Editing a minibinder against glutathione peroxidase

The target is a glutathione peroxidase from fabid plants, or possibly one domain of it. Its binding site here is made almost entirely of loops.

Target sequence: MTTKDPKSVYDFVVKDAKGDDVDLSFYKGKVLLIVNVASQCGLTNSNYTELNQLYDKYKDQGLEILAFPCNQFGKQEPESNDKIVDFVCSRFKSEFPIFDKIEVNGDNSAPLYKFLKLGKWGIFGDDIQWNFSKFVVDKNGQVVGRYYPTTSPLSLERDIHQLLGIS

Starting binder, 67 residues: GDPDDEMSIEFLIEQIRKFRRRLRRAQRRFEETSSDERREKIEEYIAYLLAMLDHFERALRRKLAAQ

The predicted pose of the binder on its target:
């Protein structure tokens, strides 16, 4: 559910893994790292490992990681939400929220992702490129960065640290 | 194994062709662009495309070696 003219990520409601509504205004004041994820991708292990390292370091200082499973790239996220969460928690011990599986490209893409893509990111189009594409959102709910799947989560640490305003 | 080994040979070939086509287009766009800011963004995109091609090509080589 979205407003008619969204101004920030806080104007969106998404579904958690159980299908319940989550109003993203809940995250006001945090720096957000929003990632479309897959459990069966060659990039999975390195990304989850590094996302966990970032989260462990910065979660108490205002970082939140919002992970959205997506099956559109190589069909590498085929399982139900429950199995996805069980896999991520058991394999990687991840503590950041995993949301409902969504589409990120095409007519049925999640309204949040339509909004995220409205920035001036792509020279050759704005579609999400593959599993583990990353968006960084500042403390005011504004998208301030978009990063390719091959950009490691830890490479974002300096930008995240700066956005958090800590020394 | 490697989770990417479950991708079929046909799918991997398709991805490699798509990413090579995108790479050629990006390289041409880079040569046509004079703005330093835009050239830097195109270079970043090219680096991404090369990394993904390496990823798919390694997966393809593994599958062909297993035949």

All structures and outcomes below are computed, not measured, so real binding may differ. The binder has an N-terminal loop and two helices. Each trial edits the parent sequence, meaning the best binder so far, and is compared with it. Edits carry forward only where stated.

Trial 1 is K41->E in helix 2, where the lysine grazes target K120 and I123. The predicted binding call is no change. The glutamate rests against target I123, but reversing the charge near a target lysine brings no evident benefit.

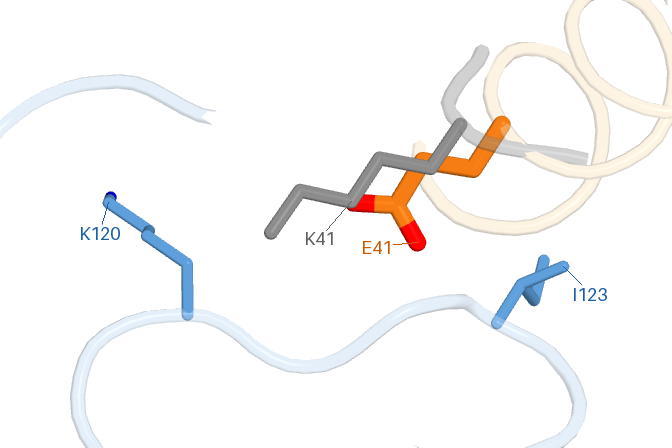
K41->E beside target K120 and I123, with the old side chain gray, the new one orange and target residues blue. In every panel, a dashed line is a polar contact in that particular model; the text goes by what most predictions agree on, which may be fewer bonds.

Trial 2 is R29->K in helix 1, where the arginine lies against target F124. Binding-wise, the variant is modelled as unchanged. Lysine keeps the contact, probably because it offers a similar long aliphatic stem.

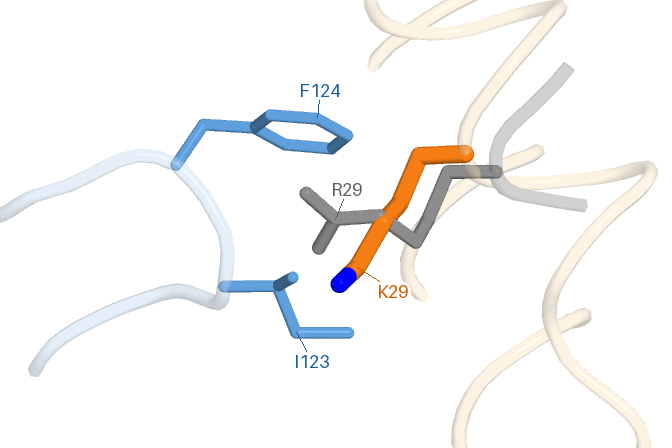
R29->K with target I123 and F124.

Trial 3 is Y48->L in helix 2, replacing a ring that contacts target Q129, Y148 and P149. With this edit, the binder is expected to bind less strongly. It can no longer be placed reliably on the target, so lost ring packing is only a possible explanation.

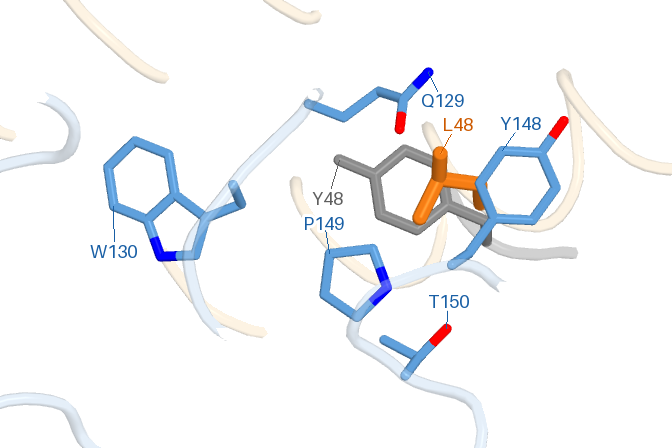
Y48->L with target Q129, W130, Y148, P149 and T150.

Trial 4 pairs R25->W in helix 1 with Y45->I in helix 2. Both old residues touch target F124, and the tyrosine also meets target Y148. The computed call is no change. Both new residues contact target I123 and F124. Binder R22 and L49 replace A26 and R29 against target F124, and binder I42 leaves target I123, suggesting an even trade in packing.

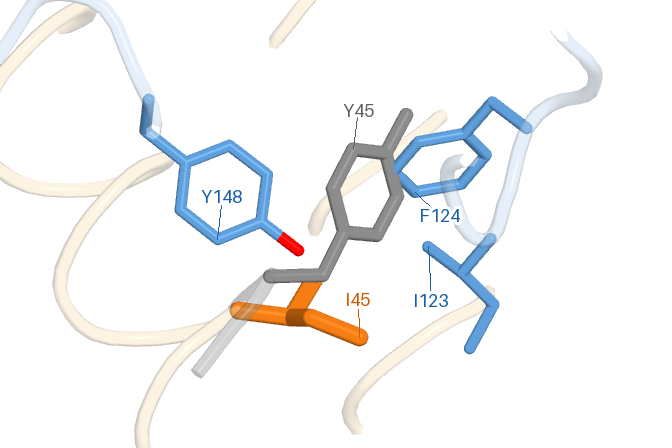
Y45->I with target I123, F124 and Y148.

Trial 5 is Y48->F, removing the hydroxyl from the ring against target Q129, Y148 and P149. Predicted binding is improved, and the edit enters the parent sequence. Phenylalanine keeps those partners and adds target T150, while binder R22 gains a hydrogen bond to target Q129. A fully nonpolar ring may settle better against these loops.

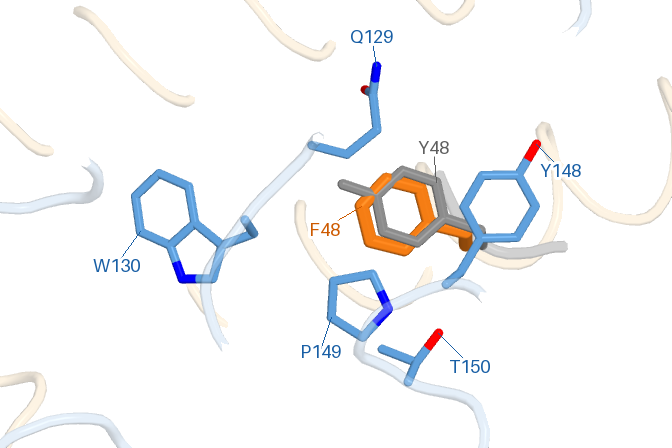
Y48->F with target Q129, W130, Y148, P149 and T150.

Trial 6 is Q15->M in helix 1, where the glutamine just brushes target W130. So edited, the binder is predicted to bind just as strongly. Methionine makes fuller contact with that tryptophan, apparently too little to matter.

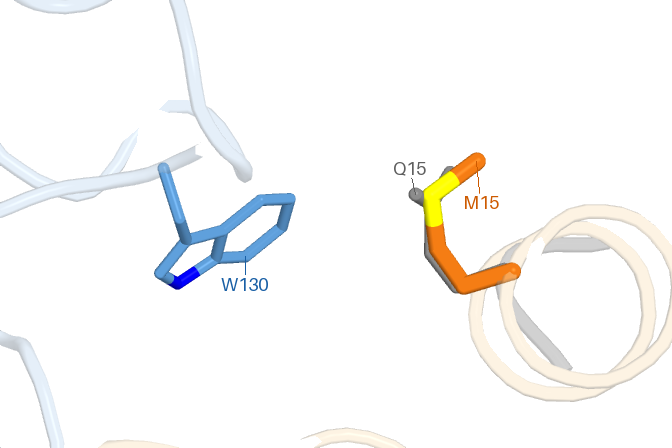
Q15->M with target W130.

Trial 7 combines D2->N, at a loop residue grazing target G42, with R29->K, against target F124. The predicted call is a gain, and both edits are kept. The contacts stay the same and do not explain it. R29->K alone was neutral in an earlier parent sequence, but D2->N is untested alone, so the gain belongs to the pair.

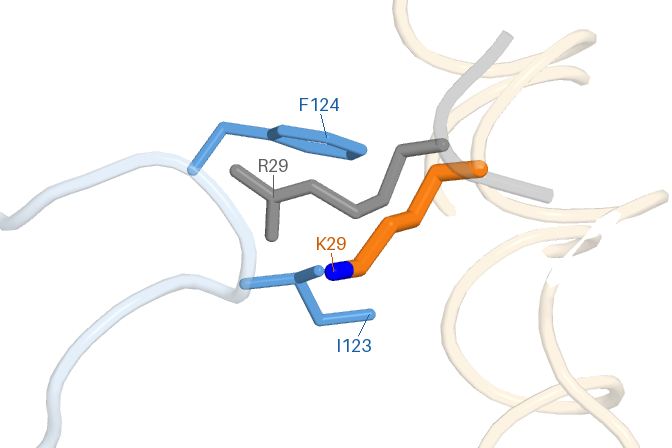
R29->K with target I123 and F124.

Trial 8 is Y45->L, at the tyrosine spanning target F124 and Y148. Binding-wise, the variant is predicted to be impaired. Leucine retains both partners and adds target I123, which binder K41 stops touching. A broad ring may cover this patch better. If so, the tryptophan in trial 4 may have compensated for its absence.

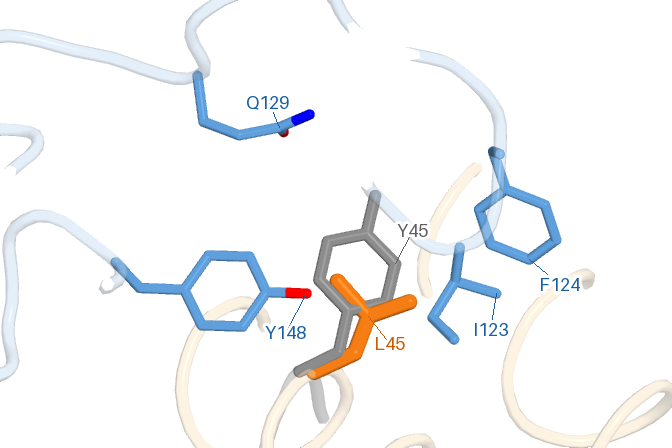
Y45->L with target I123, F124, Q129 and Y148.

Trial 9 is F48->Q, where the ring meets target Q129, Y148, P149 and T150. The edited binder is expected to bind far less strongly. Glutamine retains only target Y148. New contacts from binder F19 to target Q129 and binder M52 to target P149 do not compensate, probably because a flexible polar chain leaves much of the ring's footprint uncovered.

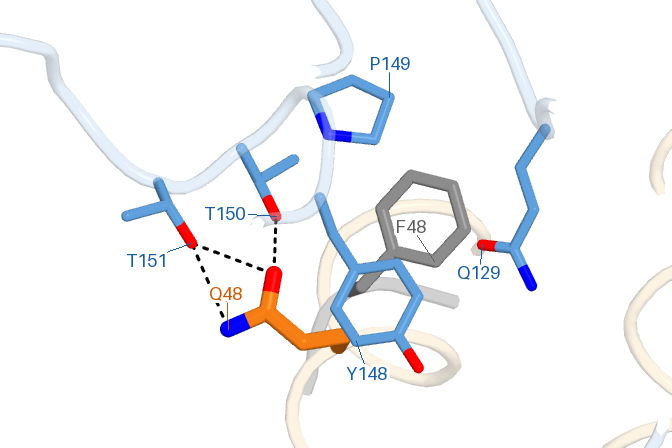
F48->Q with target Q129, Y148, P149, T150 and T151.

Trial 10 joins P3->E with F48->H. The loop proline sits on target Q40 and C41, and the phenylalanine on target Q129 and Y148 through T150. The computed binding call is a loss. The binder sits differently, and neither new residue holds a consistent contact. Both edits make packing residues more polar, and either could be responsible.

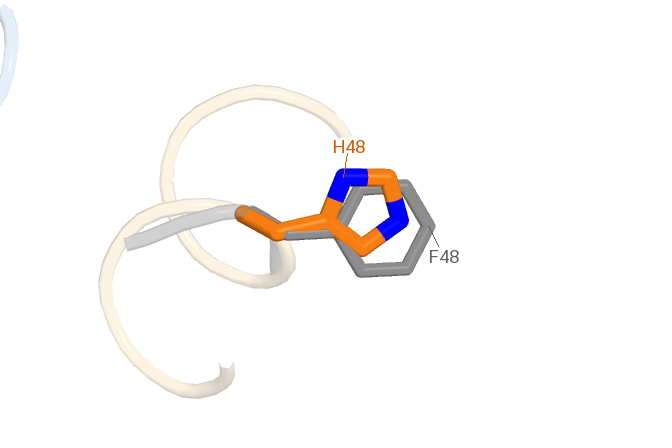
F48->H with the old binder overlaid on the new pose and no target residue near enough to draw.

Trial 11 makes D4->H and F11->L. The loop aspartate hydrogen bonds to target Q76 and the backbone of target G42, while the helix 1 phenylalanine touches target G74 and W130. Modelled binding is unchanged. Histidine leans on target G42 without those bonds, and leucine keeps only target G74. Binder R22 loses its hydrogen bond and K41 its packing, but binder E6, F19 and R38 reach target Q40, W130 and I123, respectively, perhaps balancing the losses.

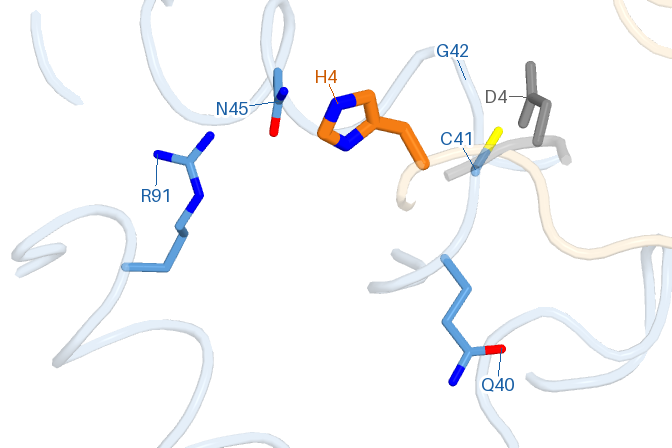
D4->H with target Q40, C41, G42, N45 and R91, the old binder overlaid on the new pose.

Trial 12 couples R25->K, against target F124, with F48->I, against target Q129 and Y148 through T150. With these edits, the binder is predicted to bind far less strongly. No trustworthy placement emerges. Losing the ring is a plausible cause given trial 3, though the two edits are not separated.

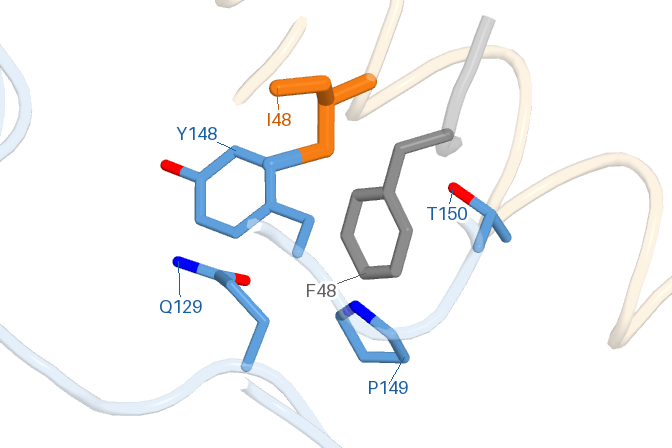
F48->I with target Q129, Y148, P149 and T150.

Trial 13 is M7->L, at a loop methionine touching target G74, Q76 and W130. The predicted call is a gain, and the edit carries forward. Leucine keeps target G74 and Q76 but gives up W130. Its less flexible side chain may be easier to hold in place, although the contacts alone do not show why it helps.

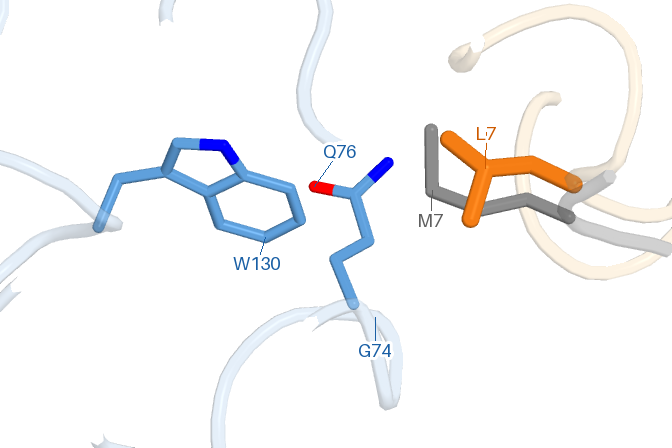
M7->L with target G74, Q76 and W130.

Trial 14 makes F48->V and A51->G in helix 2. The ring covers target Q129 and Y148 through T150, and the alanine also meets T150. Binding-wise, the variant is modelled as severely impaired. Valine reaches only target Y148 and glycine hardly meets target T150, although binder M52 picks up target P149. Both edits remove packing surface, and glycine may also loosen the helix.

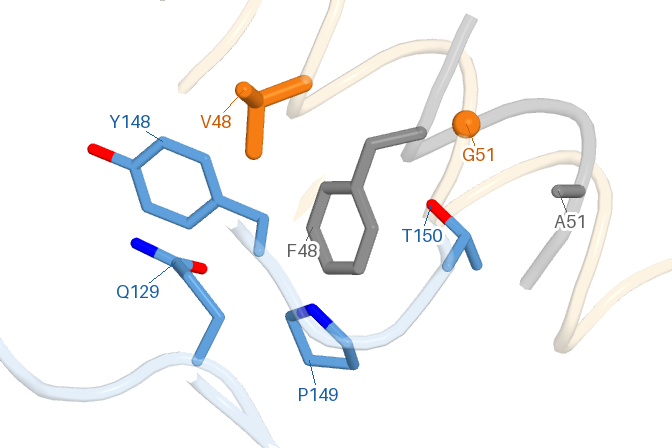
F48->V and A51->G with target Q129, Y148, P149 and T150.

Trial 15 is L7->V, at the leucine resting on target G74 and Q76. This binder is expected to bind far less strongly. Valine only skims target Q76, and binder D4 loses its hydrogen bond to that residue. Valine is probably too short to seat the loop as leucine or methionine does.

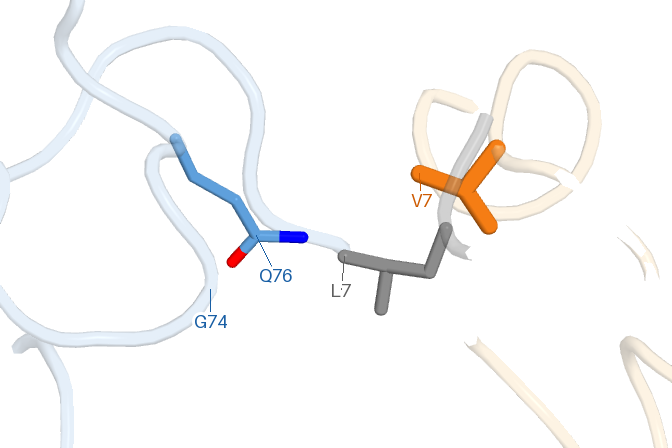
L7->V with target G74 and Q76.

Trial 16 is F11->D, at the ring against target G74 and W130. The computed call is a loss. Aspartate finds no lasting partner, though binder Q15 and F19 now contact target W130. A short charged group likely suits this patch poorly, whereas nonpolar leucine was tolerated alongside D4->H.

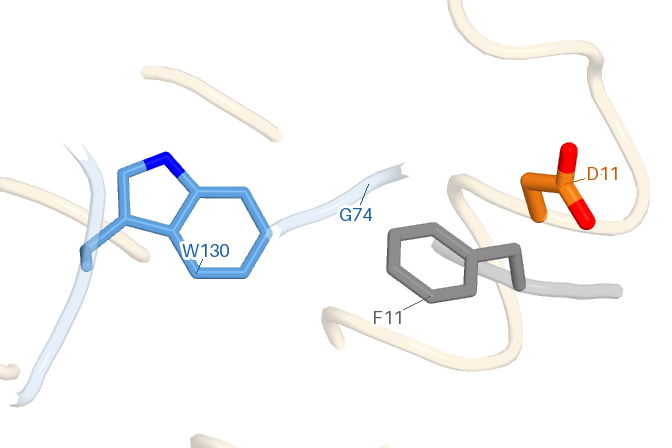
F11->D with target G74 and W130.

Trial 17 combines D4->N with F48->Y. The aspartate hydrogen bonds to target G42 and Q76, and the ring lies on target Q129 and Y148 through T150. Predicted binding is greatly impaired, and the binder's position becomes uncertain. Restoring the hydroxyl undoes trial 5, and neutralizing the aspartate may weaken its bonds, but each edit's share is unknown.

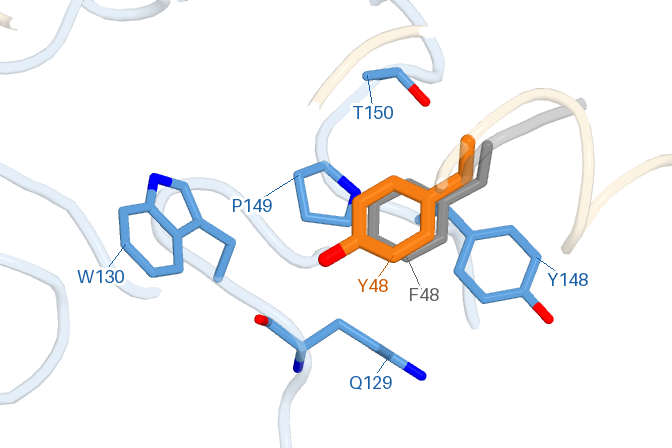
F48->Y with target Q129, W130, Y148, P149 and T150.

Trial 18 makes S8->P and H55->I. The loop serine has no regular target partner, while the helix 2 histidine touches target G42 and L43. So edited, the binder is predicted to bind more strongly, and both edits are kept. Proline also lacks a steady partner and isoleucine only grazes target L43, so contacts do not explain the gain. A stiffer loop or a less polar position 55 might contribute.

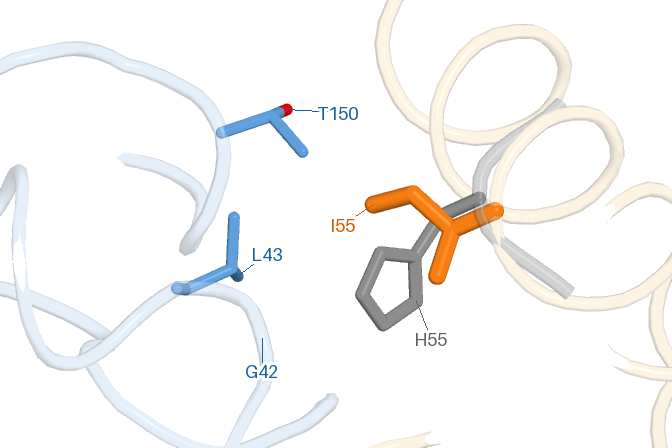
H55->I with target G42, L43 and T150.

Trial 19 makes N2->D and E6->K in the loop. The asparagine brushes target G42, and the glutamate has no persistent contact. The predicted binding call is no change. The new residues stay similarly peripheral, which may explain why the charge changes are tolerated.

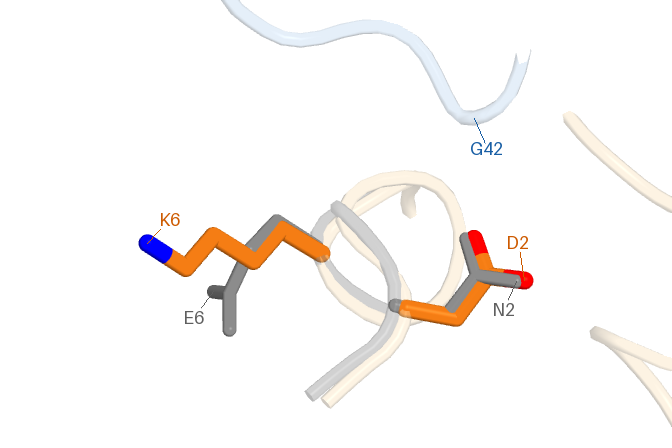
N2->D and E6->K with target G42.

The best design is the parent sequence from trial 18, carrying D2->N, M7->L, S8->P, R29->K, Y48->F and H55->I. It is predicted to bind far better than the starting binder, with a confidently modelled interface.

Final binder: GNPDDELPIEFLIEQIRKFRRRLRRAQRKFEETSSDERREKIEEYIAFLLAMLDIFERALRRKLAAQ

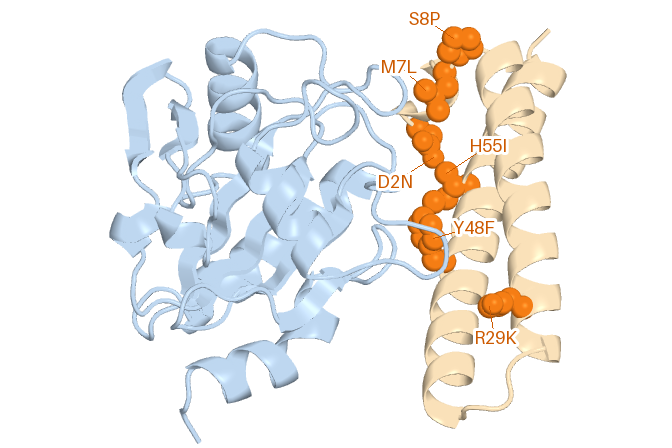
The final complex, with the target pale blue, the binder pale orange and side chains that differ from the start as orange spheres.

The predictions favor well-fitted nonpolar side chains against this target's loops. The clearest preference is phenylalanine at binder position 48, covering target Q129, Y148, P149 and T150. Tyrosine does less well, and every variant with an aliphatic or polar replacement loses, alone or in a pair. Nearby, binder A51 and M52 meet target T150, binder M52 and F56 meet target W130, and binder R22 hydrogen bonds to target Q129.

Around target G74, the predictions favor leucine at binder position 7 over methionine and especially valine, and a nonpolar residue over aspartate at position 11. Binder P3 packs on target Q40 through G42, and binder D4 supplies hydrogen bonds, though neither is tested alone and one variant loses those bonds without penalty.

At target I123 and F124, tyrosine is favored over leaner leucine at binder position 45, while position 29 accepts arginine or lysine and position 41 either charge. Overall, the predictions argue against shrinking or adding polarity to the main packing residues, and against assuming that an extra contact means a better binder.